# A nanobody interface with ribosome-binding factor A

The target was ribosome-binding factor A from Dokdonella: MADFTRSDRVAVQLRKEIAVLVHQAVRDHALPSVSVSDVEVTKDLDVAKVFVTTLLSEQSTVAVKALNEMAFEFRRELSRTLKMRRVPEIRFYYDDSVDRGERIESLLRENPPKDD

The starting nanobody, numbered sequentially along its chain, was: QVQLQESGGGLVQPGGSLRLSCAASGFTSSSYIIGWFRQAPGKEREFVAASFFSGLITNYADSVKGRFTISTDNAKNTVYLQMNSLNSGDTAVYYCAAKKPLKGRILIPENYDYWGQGTQVTVSS

Backbone model:
Amino acid sequence: MADFTRSDRVAVQLRKEIAVLVHQAVRDHALPSVSVSDVEVTKDLDVAKVFVTTLLSEQSTVAVKALNEMAFEFRRELSRTLKMRRVPEIRFYYDDSVDRGERIESLLRENPPKDD
Amino acid sequence: QVQLQESGGGLVQPGGSLRLSCAASGFTSSSYIIGWFRQAPGKEREFVAASFFSGLITNYADSVKGRFTISTDNAKNTVYLQMNSLNSGDTAVYYCAAKKPLKGRILIPENYDYWGQGTQVTVSS
Repeated sequence: MADFTRSDRVAVQLRKEIAVLVHQAVRDHALPSVSVSDVEVTKDLDVAKVFVTTLLSEQSTVAVKALNEMAFEFRRELSRTLKMRRVPEIRFYYDDSVDRGERIESLLRENPPKDD
Repeated sequence: QVQLQESGGGLVQPGGSLRLSCAASGFTSSSYIIGWFRQAPGKEREFVAASFFSGLITNYADSVKGRFTISTDNAKNTVYLQMNSLNSGDTAVYYCAAKKPLKGRILIPENYDYWGQGTQVTVSS
């Protein structure tokens, strides 16, 4: 209960700041147009999963790889600007909401039944 | 600390080719953007090309697009600038420089924290 609430609060705080940094990175490096759609923070607060969309789905691989290449710099900037005791590790993922909607049952890995 | 060393400059005839190398050392776990700039006598330093050190994203000035290609060898921490179809307008001292990803636009020399000493490229008949 309490751990869930903390991770949700951190996710809300990080989402705003990460969106700003992503916008800067897109502009500075002429990346494909990218938007932050969601941020999820793990219960142990070690990882922030940042889900992004691109204007064209074929741009997603390059965009996600570029953003992940900058993940250490994102974390460092967040540490400088936020007054958080510890900033989670930043990891970027493509948000394929249309495909995810069709595979919600296959996306049971958000609440995985069993992990081998 | 980051250190950059250019090599591969020289004298070449119009239409010829050269490959410049930028050897980088002193990197920590941070990613850097490697940019190439050039400065002809009496002119300001101008942007030529830039790449993520991984080679994933590349950008070129219009004046060199299609003739110059940037590439990387991560195992050797080296970035290359292949210059083809050279003309007299390409004569300049070429510098490589390193920029942290969130330190502003890639076209702006002032956003680059580390610079090599330069290598001369001369195109003459």

All structures and binding effects here were predicted by computation, and none was measured.

## CDR3 along the target's helices

The first candidate carried K100->R/P101->L in the binder's CDR3. K100 lay near the like charge of target R76, while P101 packed against target M70 and E73 and made a backbone hydrogen bond to H29. Following these mutations, the complex showed improved predicted binding, and the candidate became the running best. R100 formed a salt bridge with E73, though it remained near R76, and L101 preserved the proline's contacts. Nearby, binder L56 gained contact with V62 and binder F52 left E69. Arginine's reach or leucine's flexible nonpolar surface could have helped, but the paired change did not separate them.

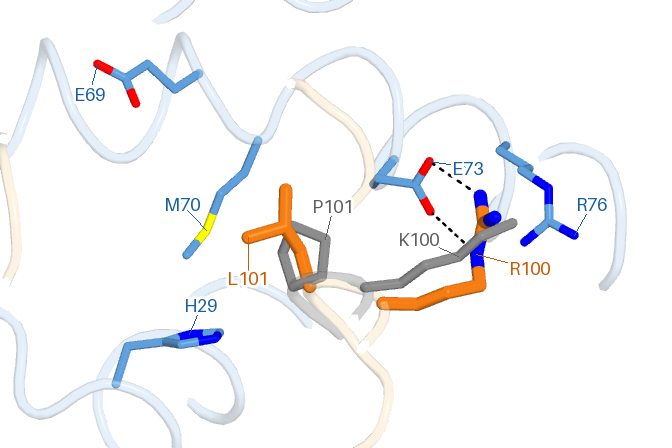
K100->R/P101->L is shown beside target H29, M70, E73 and R76, with old side chains in gray, new ones in orange and target residues in blue. Here and below, any dashes link polar atoms that lie close in one sampled model; the text goes by what most predictions agree on, which may be fewer bonds.

The next mutation, L102->D, replaced a CDR3 leucine that rested on target E73 and F74. With this change, the complex was predicted to form far less readily. No reliable binding geometry emerged. Aspartate probably removed a hydrophobic contact with F74 while bringing negative charge toward an acidic stretch of helix.

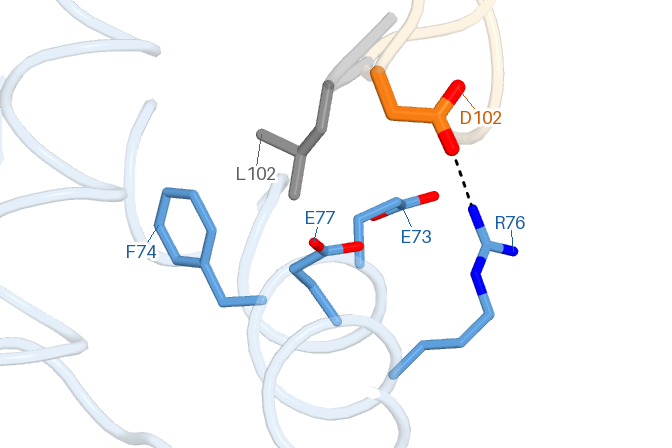
L102->D is shown with target E73, F74, R76 and E77.

R105->A shortened a CDR3 arginine that lay against target R27 and D28, close to the positive charge of R27. The computed verdict was roughly neutral for binding, and the running best kept R105. Alanine only grazed D28. Relief from repulsion may have offset the lost packing, or the arginine may have contributed little.

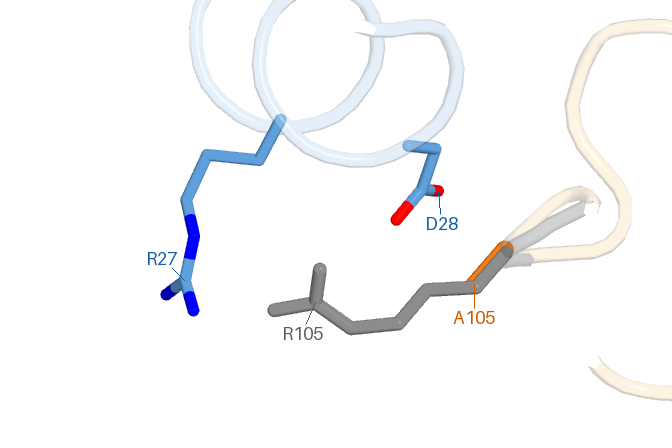
R105->A is shown with target R27 and D28.

## CDR2 and binder position 104

N59->S/G104->N altered two lightly engaged binder residues: N59, in the CDR2 region, brushed target H29 and A30, and G104 in CDR3 brushed D28. After the double mutation, modelled binding was severely impaired. The nanobody had no dependable placement on the target. Such sparse contacts did not explain the loss, and neither mutation could be singled out.

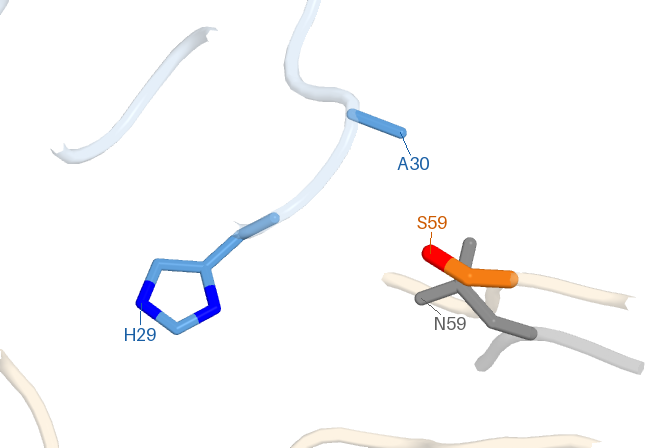
The N59->S mutation is shown with target H29 and A30.

L56->V trimmed a CDR2 side chain that packed against V62, K65 and A66 on a target helix. The complex was expected to form more readily with valine, and this candidate became the running best. V56 touched the same residues, so the contacts alone did not account for the gain. A compact, branched side chain may have fitted this surface with less loss of freedom.

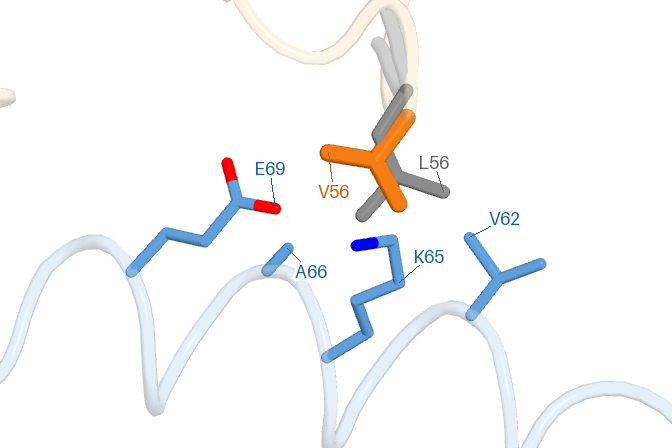
L56->V is shown with target V62, K65 and A66.

F52->L/S54->Y changed CDR2 where F52 packed against target H29 and M70 and S54 hydrogen-bonded to E69. The pair was predicted to be strongly destabilizing for binding. L52 retained H29 but lost M70, and Y54 found no persistent partner. Binder F53 came against A66, E69 and M70, while binder S31 lost its hydrogen bond to E73 and V56 lost contact with V62. This suggested a rearranged interface, which the smaller residue at 52, the larger one at 54, or both could have caused.

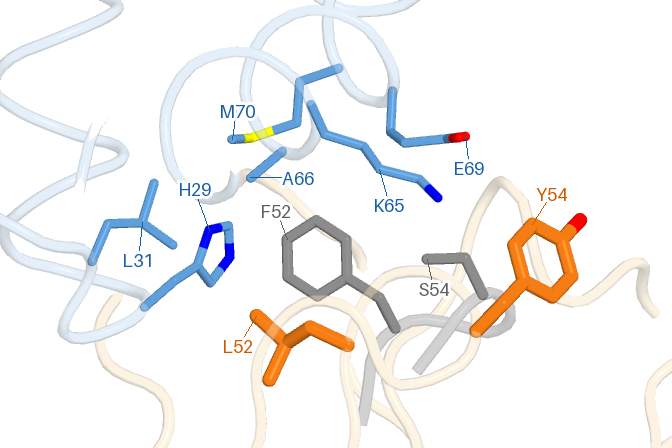
F52->L/S54->Y is shown with target H29, A66, E69 and M70.

G104->L added a side chain where the binder's glycine had only skimmed target D28. Following this single mutation, predicted binding fell sharply, and the model gave no trustworthy arrangement of the complex. Glycine permits backbone angles that other residues resist and takes little room, so it may have mattered for the shape of CDR3 more than for direct contact.

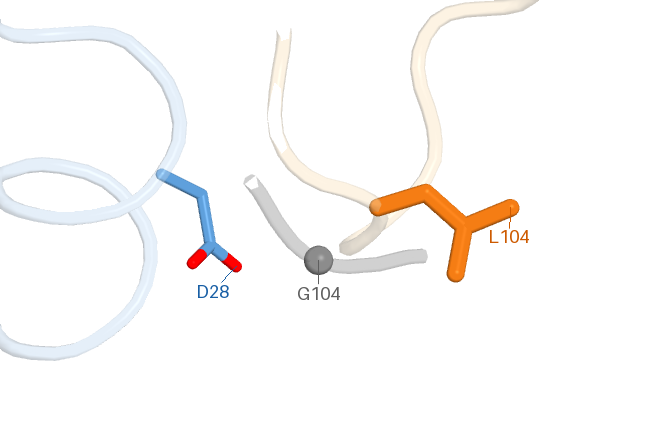
G104->L is shown with target D28.

## The D28–H29 edge and the V62–E69 face

I106->P replaced a CDR3 residue that packed against target H29 and shared a backbone-to-backbone hydrogen bond with D28. With proline, the complex was predicted to form less readily. The hydrogen bond disappeared, and P106 made only glancing contact with D28 and H29. Binder I33 and N59 also lost their hold on H29, and R105 left R27, although F52 and F53 gained contacts around E69. Proline lacks an amide hydrogen and restricts the backbone, either of which could have broken the pairing with D28.

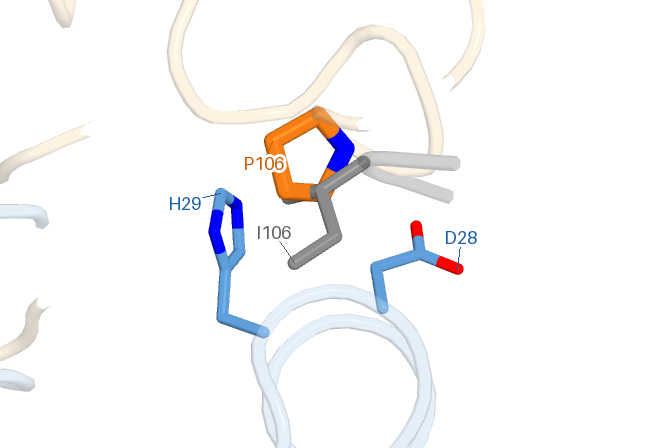
I106->P is shown with target D28 and H29.

S54->R/G104->N exchanged the binder serine bonded to target E69 and the glycine at the fringe of D28. The computed verdict was heavily destabilizing for binding, with no credible docked structure. Arginine might have paired with E69, but any such benefit was not evident. Every candidate that replaced G104 had failed similarly, which cast suspicion on N104 without clearing R54.

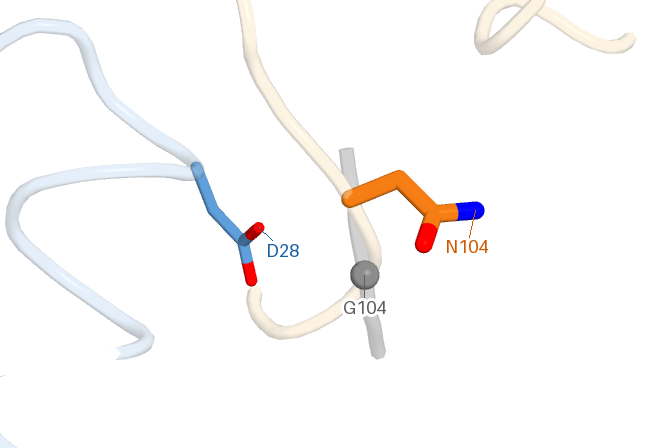
The G104->N mutation is shown with target D28.

V56->I lengthened the CDR2 side chain lying on target V62, K65 and A66. After this mutation, modelled binding was essentially unchanged, and V56 stayed in the running best. Isoleucine kept the same partners. Valine and isoleucine both branch at the beta carbon, whereas leucine branches farther out, so branching may have mattered more here than size.

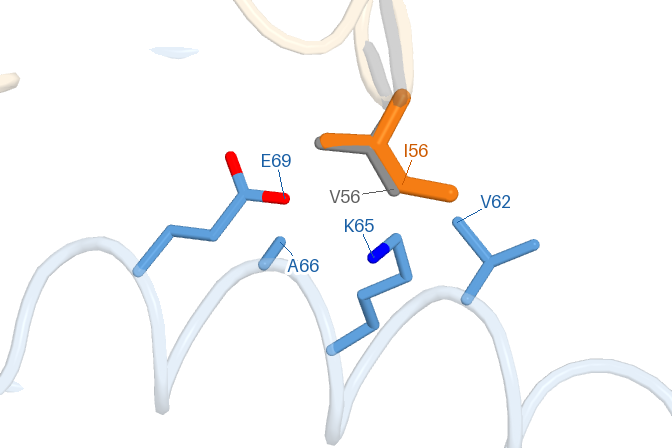
V56->I is shown with target V62, K65 and A66.

R105->A was then tried on the running best that contained V56, where the arginine still contacted target R27 and D28. The complex was expected to form about as readily as before, and the mutation was not carried forward. Alanine again scarcely reached D28, and binder I33 lost contact with H29. The repeated result suggested that the arginine offered little net benefit.

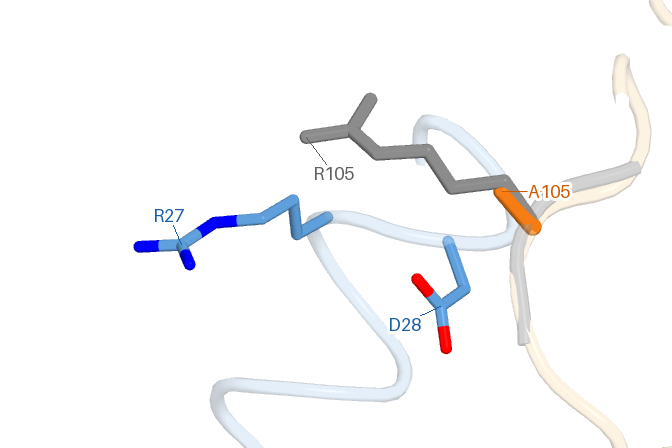
R105->A is shown beside target R27 and D28.

## Contacts around H29 and E69

L101->R put a charge in place of the CDR3 leucine that packed against target M70 and E73 and bonded through its backbone to H29. The prediction was that this greatly destabilized binding. R101 kept the H29 bond and the M70 contact, and added a hydrogen bond to the backbone of E69. However, it no longer packed against E73, and the salt bridge from binder R100 to E73 was lost. Adjacent arginines may have repelled each other, and a charged group probably suited the M70 surface less well than leucine or proline did.

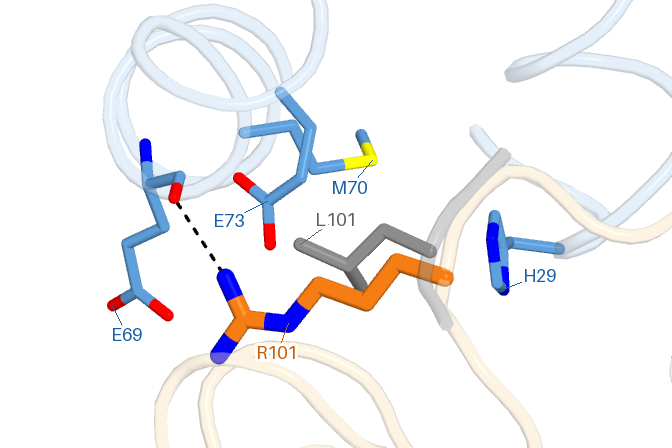
L101->R is shown with target H29, E69, M70 and E73.

I106->Y introduced an aromatic ring where the binder's isoleucine lay against target H29 and paired its backbone with D28. Following the mutation, the complex showed better predicted binding, and this candidate became the running best. Y106 retained both interactions without adding a partner. Its flat ring may have covered the histidine more effectively, though the contacts did not establish this.

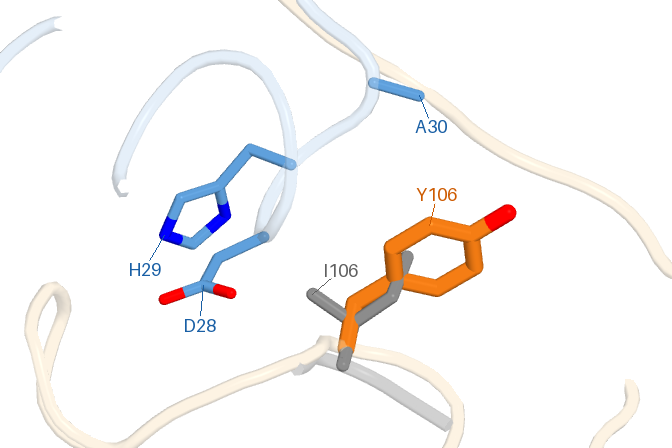
I106->Y is shown with target D28, H29 and A30.

R105->A/Y106->L changed both the binder arginine, which touched target D28 and lay near R27, and the tyrosine engaging D28 and H29. With both mutations, the complex was predicted to form less readily. A105 hardly met D28, L106 kept the backbone bond and the H29 packing, and binder F52 gained contact with E69. Since R105->A had been neutral alone on earlier designs, loss of the ring was the likelier cause, although Y106->L was not tested separately.

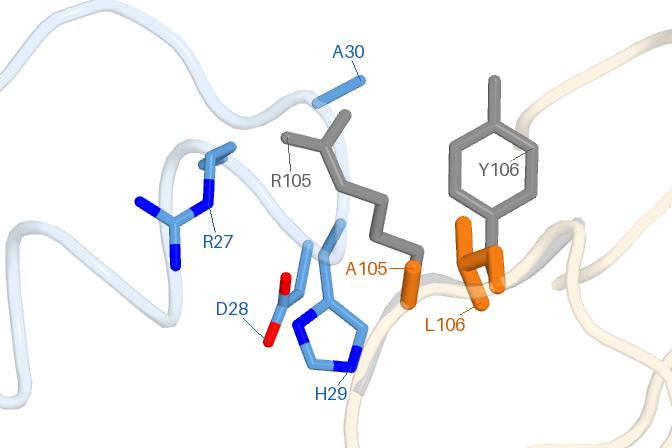
R105->A/Y106->L is shown with target R27, D28 and H29.

S54->Q lengthened the CDR2 side chain that hydrogen-bonded to target E69. The change was computed to be strongly destabilizing for binding. Glutamine lost the bond and made only marginal contact with E69. Serine probably placed its hydroxyl at a distance that a longer side chain could not match, a reading consistent with the poor results of the candidates containing tyrosine or arginine here.

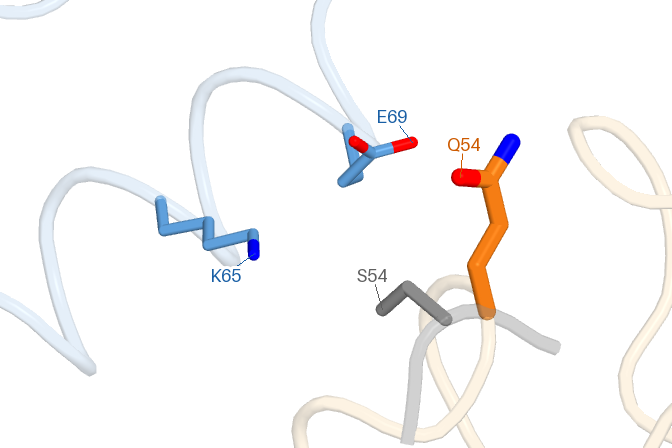
S54->Q is shown with target K65 and E69.

## The interface as a whole

The best design overall carried L56->V/K100->R/P101->L/I106->Y. Its interface was modelled with confidence, and its predicted binding was far better than that of the starting nanobody.

Its sequence was: QVQLQESGGGLVQPGGSLRLSCAASGFTSSSYIIGWFRQAPGKEREFVAASFFSGVITNYADSVKGRFTISTDNAKNTVYLQMNSLNSGDTAVYYCAAKRLLKGRYLIPENYDYWGQGTQVTVSS

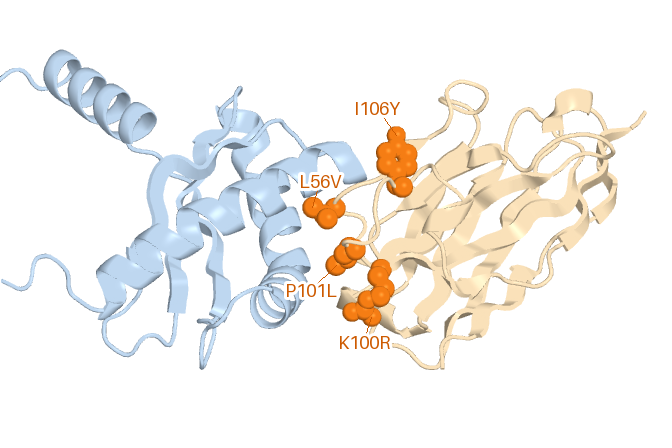
The whole final complex is shown with the target in pale blue, the binder in pale orange and the side chains that differ from the start as orange spheres.

The predictions favored a binder that surrounded target H29, with packing from I33, F52 and Y106 and hydrogen bonds involving N59 and the backbone of L101. Position 106 did best with an aromatic side chain and a backbone able to pair with D28. Along the target's helices, the favored arrangement had a beta-branched hydrophobic residue at 56 against V62, K65 and A66, with I57 on L31 and A66. It placed nonpolar F52 and L101 on M70, and L102 on F74. Small, polar S54 met E69, while S31 and positively charged R100 engaged E73.

Position 105 tolerated either arginine or alanine. The predictions argued against arginine at 101, aspartate at 102, proline at 106, longer side chains at 54 and replacement of G104, even though that glycine made almost no contact with the target.